Student: How does a binder grip a site made mostly of loops, where aromatic rings need nonpolar cover but backbone groups need hydrogen bonds? The target is a polypeptide N-acetylgalactosaminyltransferase from Chromadorea.

Target sequence: MKEVAFDQDKFYPAVEPPDEANGELKNMAAKKCVDTQFKGGSERFELRKCISEDASGGGEQNLRLSFWQDIRPKTRTMCFDVSTSTVRAPVVLFGCHGMKGNQEFRYRMSTKQLFHPVSNQCMDCDPERGEIFMNPCDHSKLSQKWEWQNLNEDVIRERHHKEVDL

Starting minibinder: MSAEEKLEEITELFLEIQDTDEPSIRYRSQERIRILLMSILTKDGLLSEAEAEEYREEVRKAESPKELFPIFMRLLEAYKKQQQ

The two are predicted to dock like this:
Amino acid sequence: MKEVAFDQDKFYPAVEPPDEANGELKNMAAKKCVDTQFKGGSERFELRKCISEDASGGGEQNLRLSFWQDIRPKTRTMCFDVSTSTVRAPVVLFGCHGMKGNQEFRYRMSTKQLFHPVSNQCMDCDPERGEIFMNPCDHSKLSQKWEWQNLNEDVIRERHHKEVDL
Amino acid sequence: MSAEEKLEEITELFLEIQDTDEPSIRYRSQERIRILLMSILTKDGLLSEAEAEEYREEVRKAESPKELFPIFMRLLEAYKKQQQ
């Protein structure tokens, strides 16, 4: 272990930077919202009627696209996780680790797609069955278009200003 | 990761916190420190379970790098004693 001198006066407080988006995440083809359904680890979840439109179903639909570049329910530290690169790869919940990888998503405002860099795929769905999965990105597919209830465009632009696909 | 590797990474993270002008890097480093401290306090047996549990609570409560730093120094001291 090296001897190191620290300057504790420079240990300024740190707060979590703002989310890129939050609230309901609605699929434009299904006209339904992602619902994590209070599911546990390694479990899949589905689209359900959006609570803002019909509260009778209940569920867990208030999500965050966080500073960590992951998607998680507002009230829990369980993150969307994609561990394979196959066509129709499942999306499950897994404990958030904050290290990107299988949990990293980018919201492309221009195409309204949720891109997963590690698998090079986009979030997709079966609108009739409400099933959520990953597929090769195709910006012509309405099933791959998603809208956030609250989108923080300025945060996305500032954080990703060097990327071609915003 | 060994306890030594964890402590070496925490050292680099505190140096980054003191030297960066970017709040997001400072926040990311702080949260990584929290994870590594919890891992040492849970898996590496440097302190008695009673003392380790007290520090785990302090790690959970800490709201700044200044509050995490004494915990890191205590673990570094304990590690160095084991190496004598």

Tutor: Initially, binder helices 1 and 4 cover target F6 and F11, while helix 2 meets target A14 through P17, F67 and W68. All structures and outcomes here are computed, not measured.

Student: What about S to I at position 24 with Y to M at position 27? Binder S24 touches target F67; Y27 lies against A14 through P17, F67 and W68, and hydrogen-bonds to E16.

Tutor: This variant scores far below the start. It has no reliable placement, so new contacts are unknown. Losing the broad tyrosine ring or crowding position 24 could be responsible.

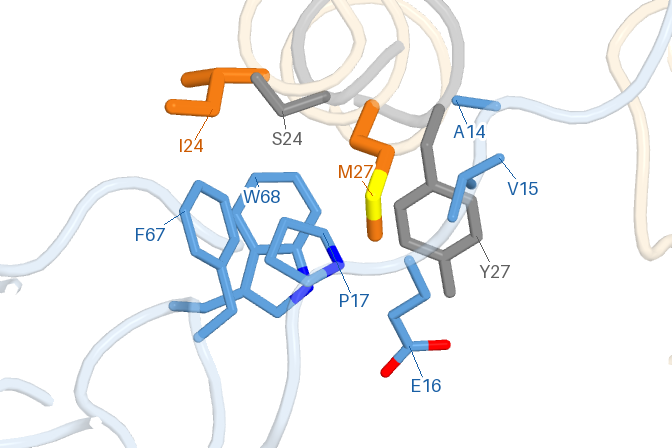
S to I at position 24 and Y to M at position 27 near target F67 and W68, with old side chains gray, new ones orange and target residues blue. Here and below, any dashes link polar atoms that lie close in one sampled model; a bond that most other predictions lack is treated as absent in the text.

Student: And D to P at position 21 with Q to K at position 30? Binder D21 has no stable contact, and Q30 grazes target A14.

Tutor: A large predicted loss, with the binding geometry uncertain. Proline may distort the binder's loop, or lysine's charge may be unwelcome beside the target's alanine.

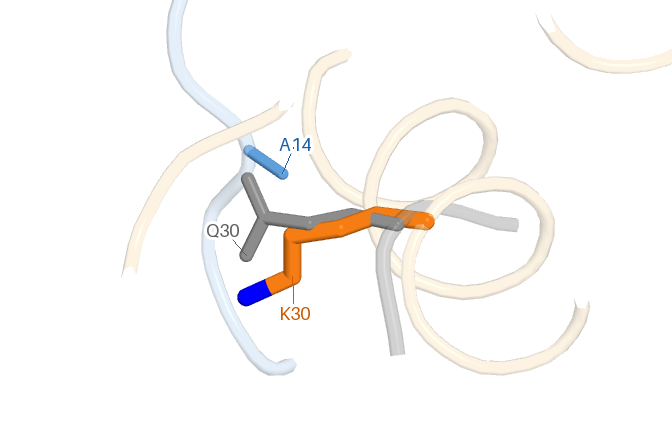
Q to K at position 30 near target A14.

Student: What of R to L at position 26 and Y to R at position 27? Binder R26 touches target Y12 and A14, beside Y27's patch.

Tutor: It ranks far lower and cannot be placed confidently. Arginine probably replaces a ring poorly on that largely nonpolar patch, though leucine may contribute.

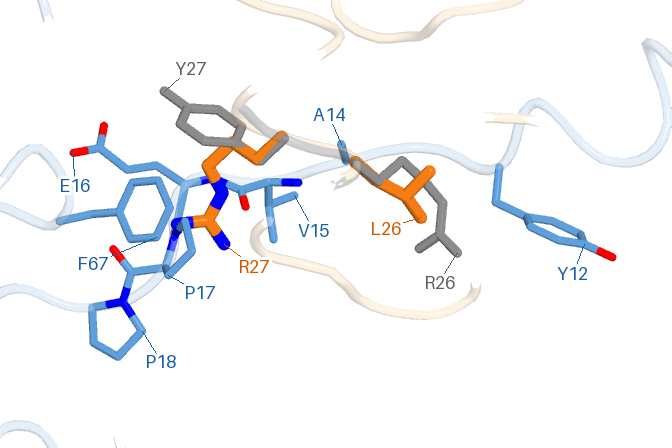
R to L at position 26 and Y to R at position 27, overlaid on the earlier pose near target Y12, A14 and F67.

Student: How about R to Q at position 34 and I to K at position 35? Binder R34 lacks a consistent partner; I35 just brushes target H97.

Tutor: The pair is predicted to impair binding greatly. No dependable pose emerges, and such sparse original contacts do not explain why.

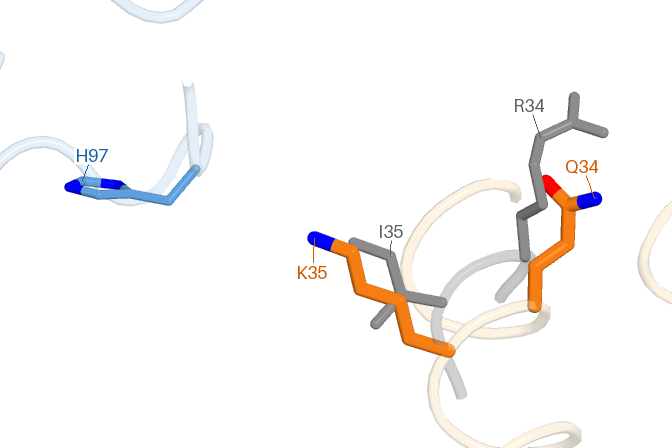
R to Q at position 34 and I to K at position 35 near target H97.

Student: And R to Q at position 28 with Q to I at position 30? Binder R28 rests on target F67 and W68, while Q30 skims A14.

Tutor: That scores below the start. Q28 keeps both aromatic partners and I30 meets target P13. Elsewhere, hydrogen bonds form to target K10 and Y12, but some packing on V4, F11 and A14 disappears, perhaps outweighing them.

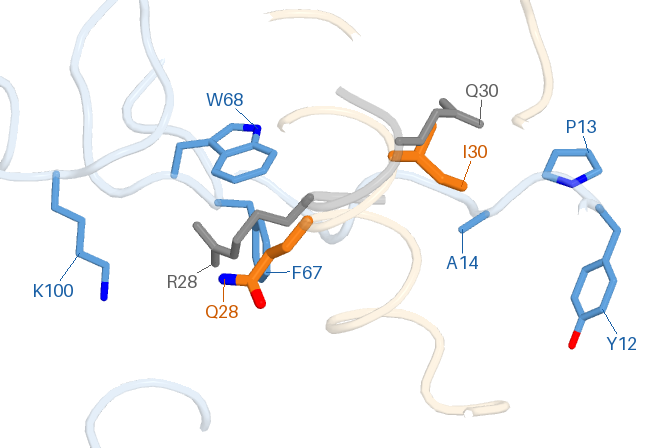
R to Q at position 28 and Q to I at position 30 near target P13, F67 and W68.

Student: What about Y to W at position 27 with S to E at position 39? Binder Y27 spans the patch around target W68; S39 has no lasting contact.

Tutor: It ranks far lower, without a trustworthy pose. Tryptophan may be too bulky, suggesting that aromatic character alone is insufficient.

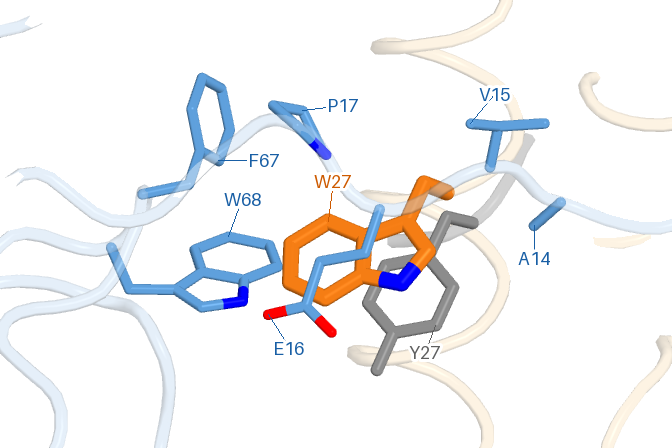
Y to W at position 27 near target E16, F67 and W68.

Student: And F to Q at position 14 with E to I at position 63? Binder F14 presses against target F6 and F11; E63 has no regular partner.

Tutor: The predicted loss is large, and the placement unresolved. A polar amide plausibly suits those two rings poorly, although the loop substitution could also matter.

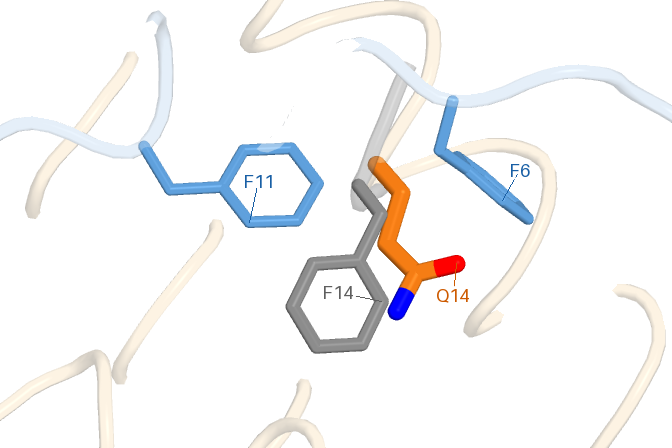
F to Q at position 14, overlaid on the earlier pose near target F6 and F11.

Student: What of F to L at position 14 with S to E at position 39? Again, binder F14 touches target F6 and F11, and S39 nothing consistently.

Tutor: This is predicted to improve binding, and both substitutions enter the running best. L14 keeps both rings, while E39 has no stable contact. Binder R26 now hydrogen-bonds to the backbone of target K10 and Y12, and Q30 to that of A14, although I17 and Q18 stop packing on F11, and R26 on A14. The smaller leucine may let the binder settle differently, but its effect is not isolated.

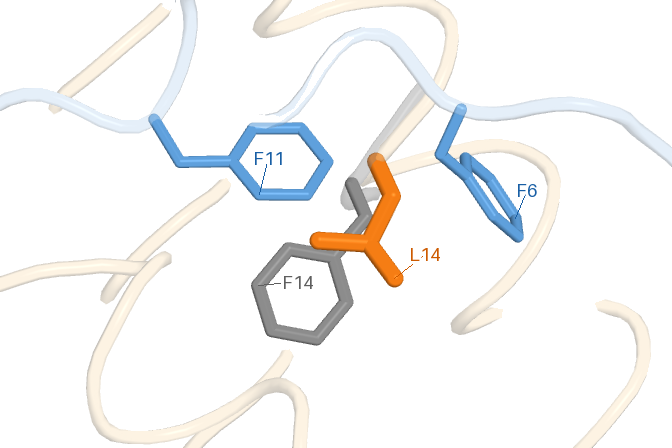
F to L at position 14 near target F6 and F11.

Student: How about L to F at position 14 with R to K at position 26? Binder L14 touches target F6 and F11; R26 bonds to the K10 and Y12 backbone.

Tutor: It scores far below the running best. F14 retains both rings, but binder L15 leaves target V4. K26 touches Y12 and A14, keeping only the Y12 bond. Lysine may be unable to bridge backbone groups as arginine's forked tip does, and phenylalanine may add a cost.

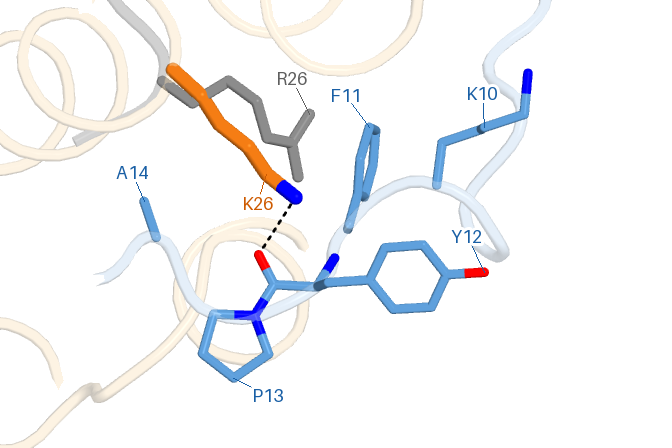
R to K at position 26 near target K10, Y12 and A14.

Student: And Y to K at position 27 with Q to R at position 30? Binder Y27 covers its broad patch, and Q30 bonds to target A14's backbone.

Tutor: A large predicted loss, leaving no credible pose. Two flexible cations probably cannot reproduce the ring's packing and the amide's fit.

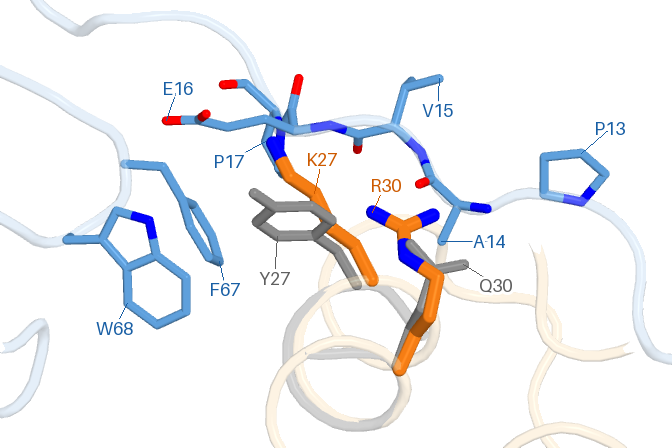
Y to K at position 27 and Q to R at position 30, overlaid on the earlier pose near target A14, E16 and W68.

Student: What about D to N at position 19 and S to A at position 24? Binder D19 has no persistent contact; S24 touches target F67.

Tutor: The ranking is essentially unchanged, so neither is kept. N19 remains unengaged and A24 still meets F67, suggesting that the serine hydroxyl is dispensable.

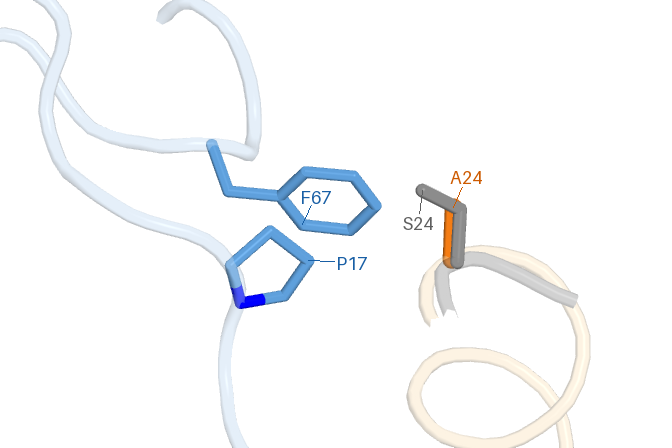
S to A at position 24 near target P17 and F67.

Student: And L to F at position 14 with Q to M at position 30? Binder L14 sits against target F6 and F11; Q30 bonds to A14.

Tutor: This variant ranks lower. Both positions keep their packing and binder R28 gains contact with target W68, but M30 lacks the backbone hydrogen bond. That absence, the larger F14, or both may account for it.

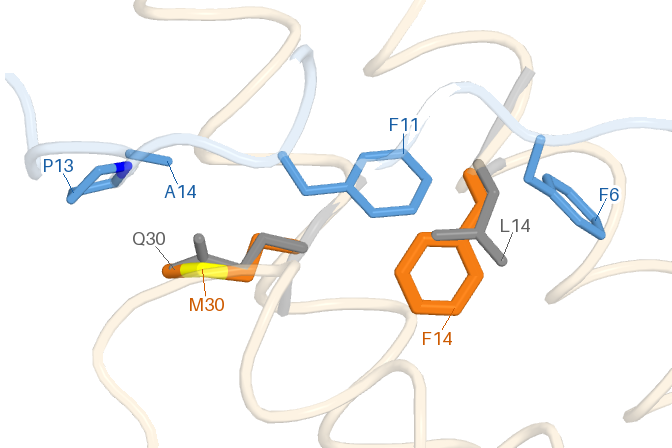
L to F at position 14 and Q to M at position 30 near target F6, F11 and A14.

Student: What of S to G at position 24 with I to F at position 35? Binder S24 touches target F67, while I35 has no steady partner.

Tutor: A predicted gain, and both carry forward into the running best. G24 only brushes target P17 and F67, and F35 makes no lasting contact. Removing a side chain might ease the helix's approach, but the contacts do not settle the cause.

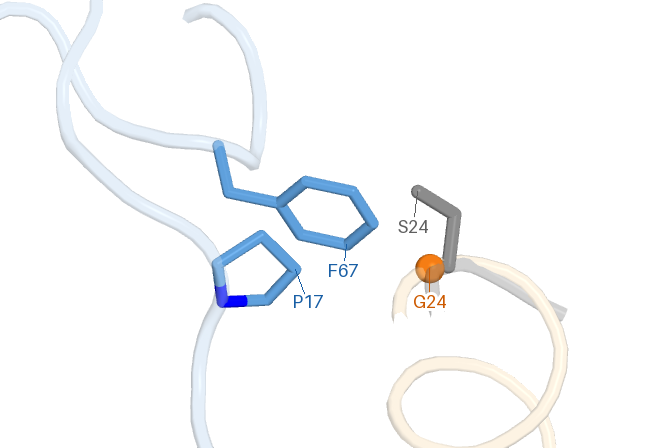
S to G at position 24 near target P17 and F67.

Student: How about L to F at position 14 with G to V at position 24? Binder L14 meets target F6 and F11; G24 grazes P17 and F67.

Tutor: Together they are predicted to impair binding sharply. F14 keeps the same partners and V24 rests on F67. Branched valine may hold the helix away, though phenylalanine could share the blame.

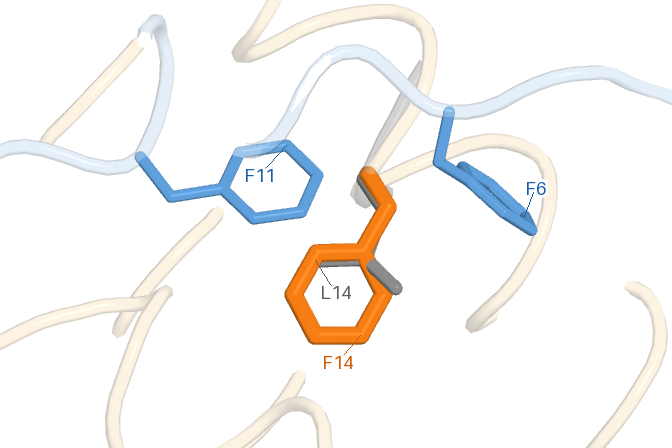
L to F at position 14 near target F6 and F11.

Student: And T to N at position 20 with F to R at position 72? Binder T20 skims target Y12, and F72 lies against F6.

Tutor: It scores about level with the running best, which stays. N20 has no stable contact, while R72 still touches F6, perhaps using its hydrocarbon stem or flat tip in place of the ring.

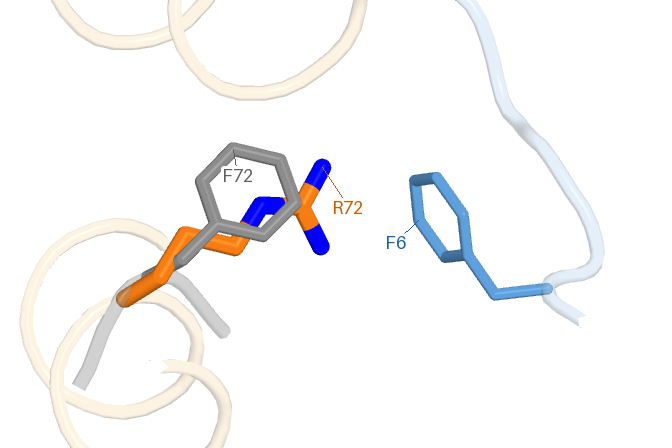
F to R at position 72 near target F6.

Student: What about Y to I at position 27 and F to L at position 69? Binder Y27 covers target A14 through P17, F67 and W68; F69 touches F6, Q8 and F11.

Tutor: That ranks lower. L69 keeps its partners, but I27 loses V15, P17 and F67. Binder I17 and P23 gain contacts, while T11 leaves target F6, R28 leaves F67, and Q30 loses its backbone bond. Isoleucine seems too small to span the patch, although position 69 may matter too.

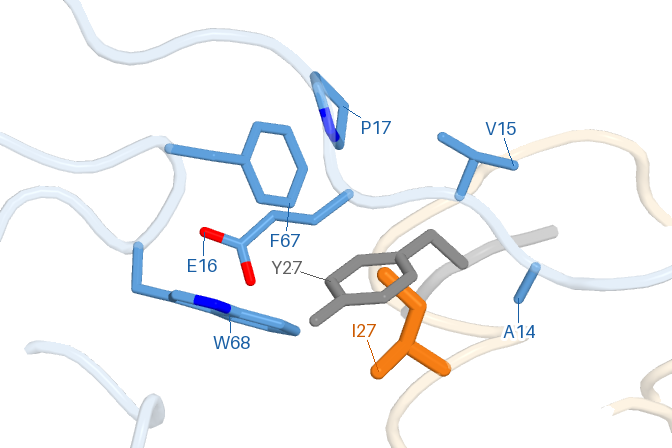
Y to I at position 27 near target A14 through P17, F67 and W68.

Student: And Q to H at position 30 with S to T at position 64? Binder Q30 bonds to target A14, and S64 touches P13.

Tutor: The result is a predicted loss. H30 and T64 preserve the packing, but the A14 hydrogen bond disappears. Histidine's rigid ring may not position a donor as glutamine does.

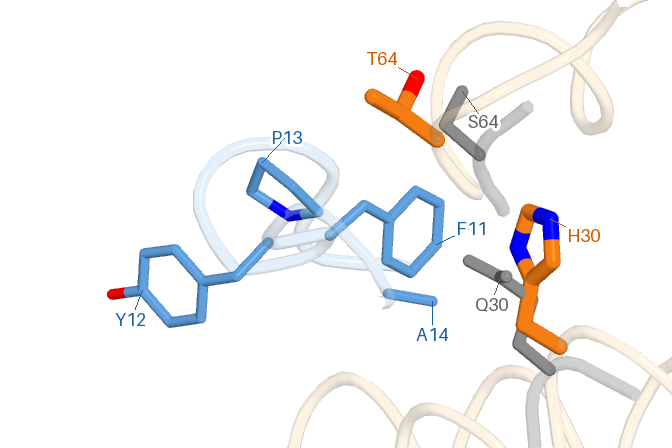
Q to H at position 30 and S to T at position 64 near target P13 and A14.

Student: What of D to W at position 21 with Q to V at position 30? Binder D21 now hydrogen-bonds to target Y12, and Q30 to A14's backbone.

Tutor: It scores far below the running best. W21 finds no consistent partner, and V30 merely rests against A14. Giving up both polar links is a likely cause.

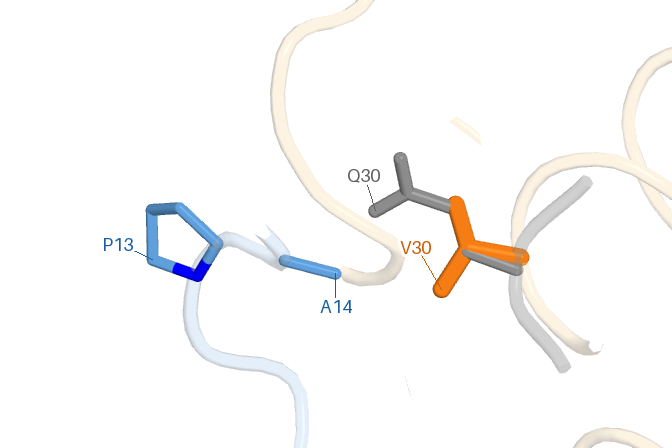
Q to V at position 30 near target P13 and A14.

Student: Which design ranks highest overall?

Tutor: The one combining F to L at position 14, S to G at position 24, I to F at position 35 and S to E at position 39. It ranks far higher than the start, with a confidently predicted interface.

Final sequence: MSAEEKLEEITELLLEIQDTDEPGIRYRSQERIRFLLMEILTKDGLLSEAEAEEYREEVRKAESPKELFPIFMRLLEAYKKQQQ

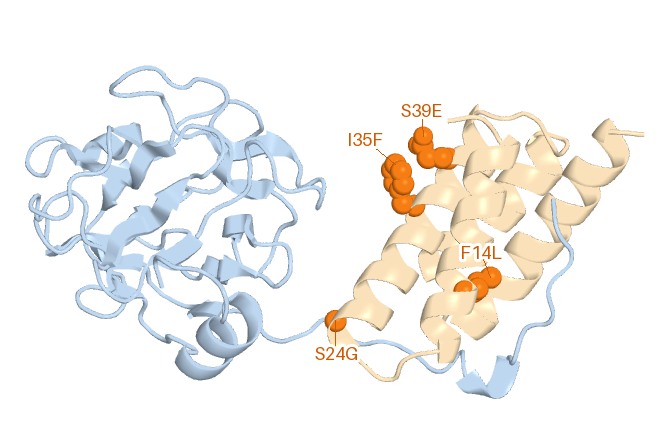
The whole final complex, with the target pale blue, the binder pale orange and side chains that differ from the start as orange spheres.

Student: So what does this target want from a binder?

Tutor: The predictions favor covering two aromatic patches and hydrogen-bonding to the loop between them. Binder L14 and F69 provide nonpolar cover for target F6 and F11, while nearby position 72 appears to tolerate arginine. Binder Y27 spreads across target A14 through P17, F67 and W68, supported by R28 and E31, with a tiny residue at position 24. Between the patches, binder R26 and Q30 bond to the target's backbone, and D21 to Y12.

Because the substitutions come in pairs, individual preferences remain inferences. Still, the predictions argue against replacing binder Y27, R26 or Q30, putting proline or tryptophan at position 21, or placing a branched side chain at position 24. At position 14, they favor compact, nonpolar leucine over either phenylalanine or glutamine.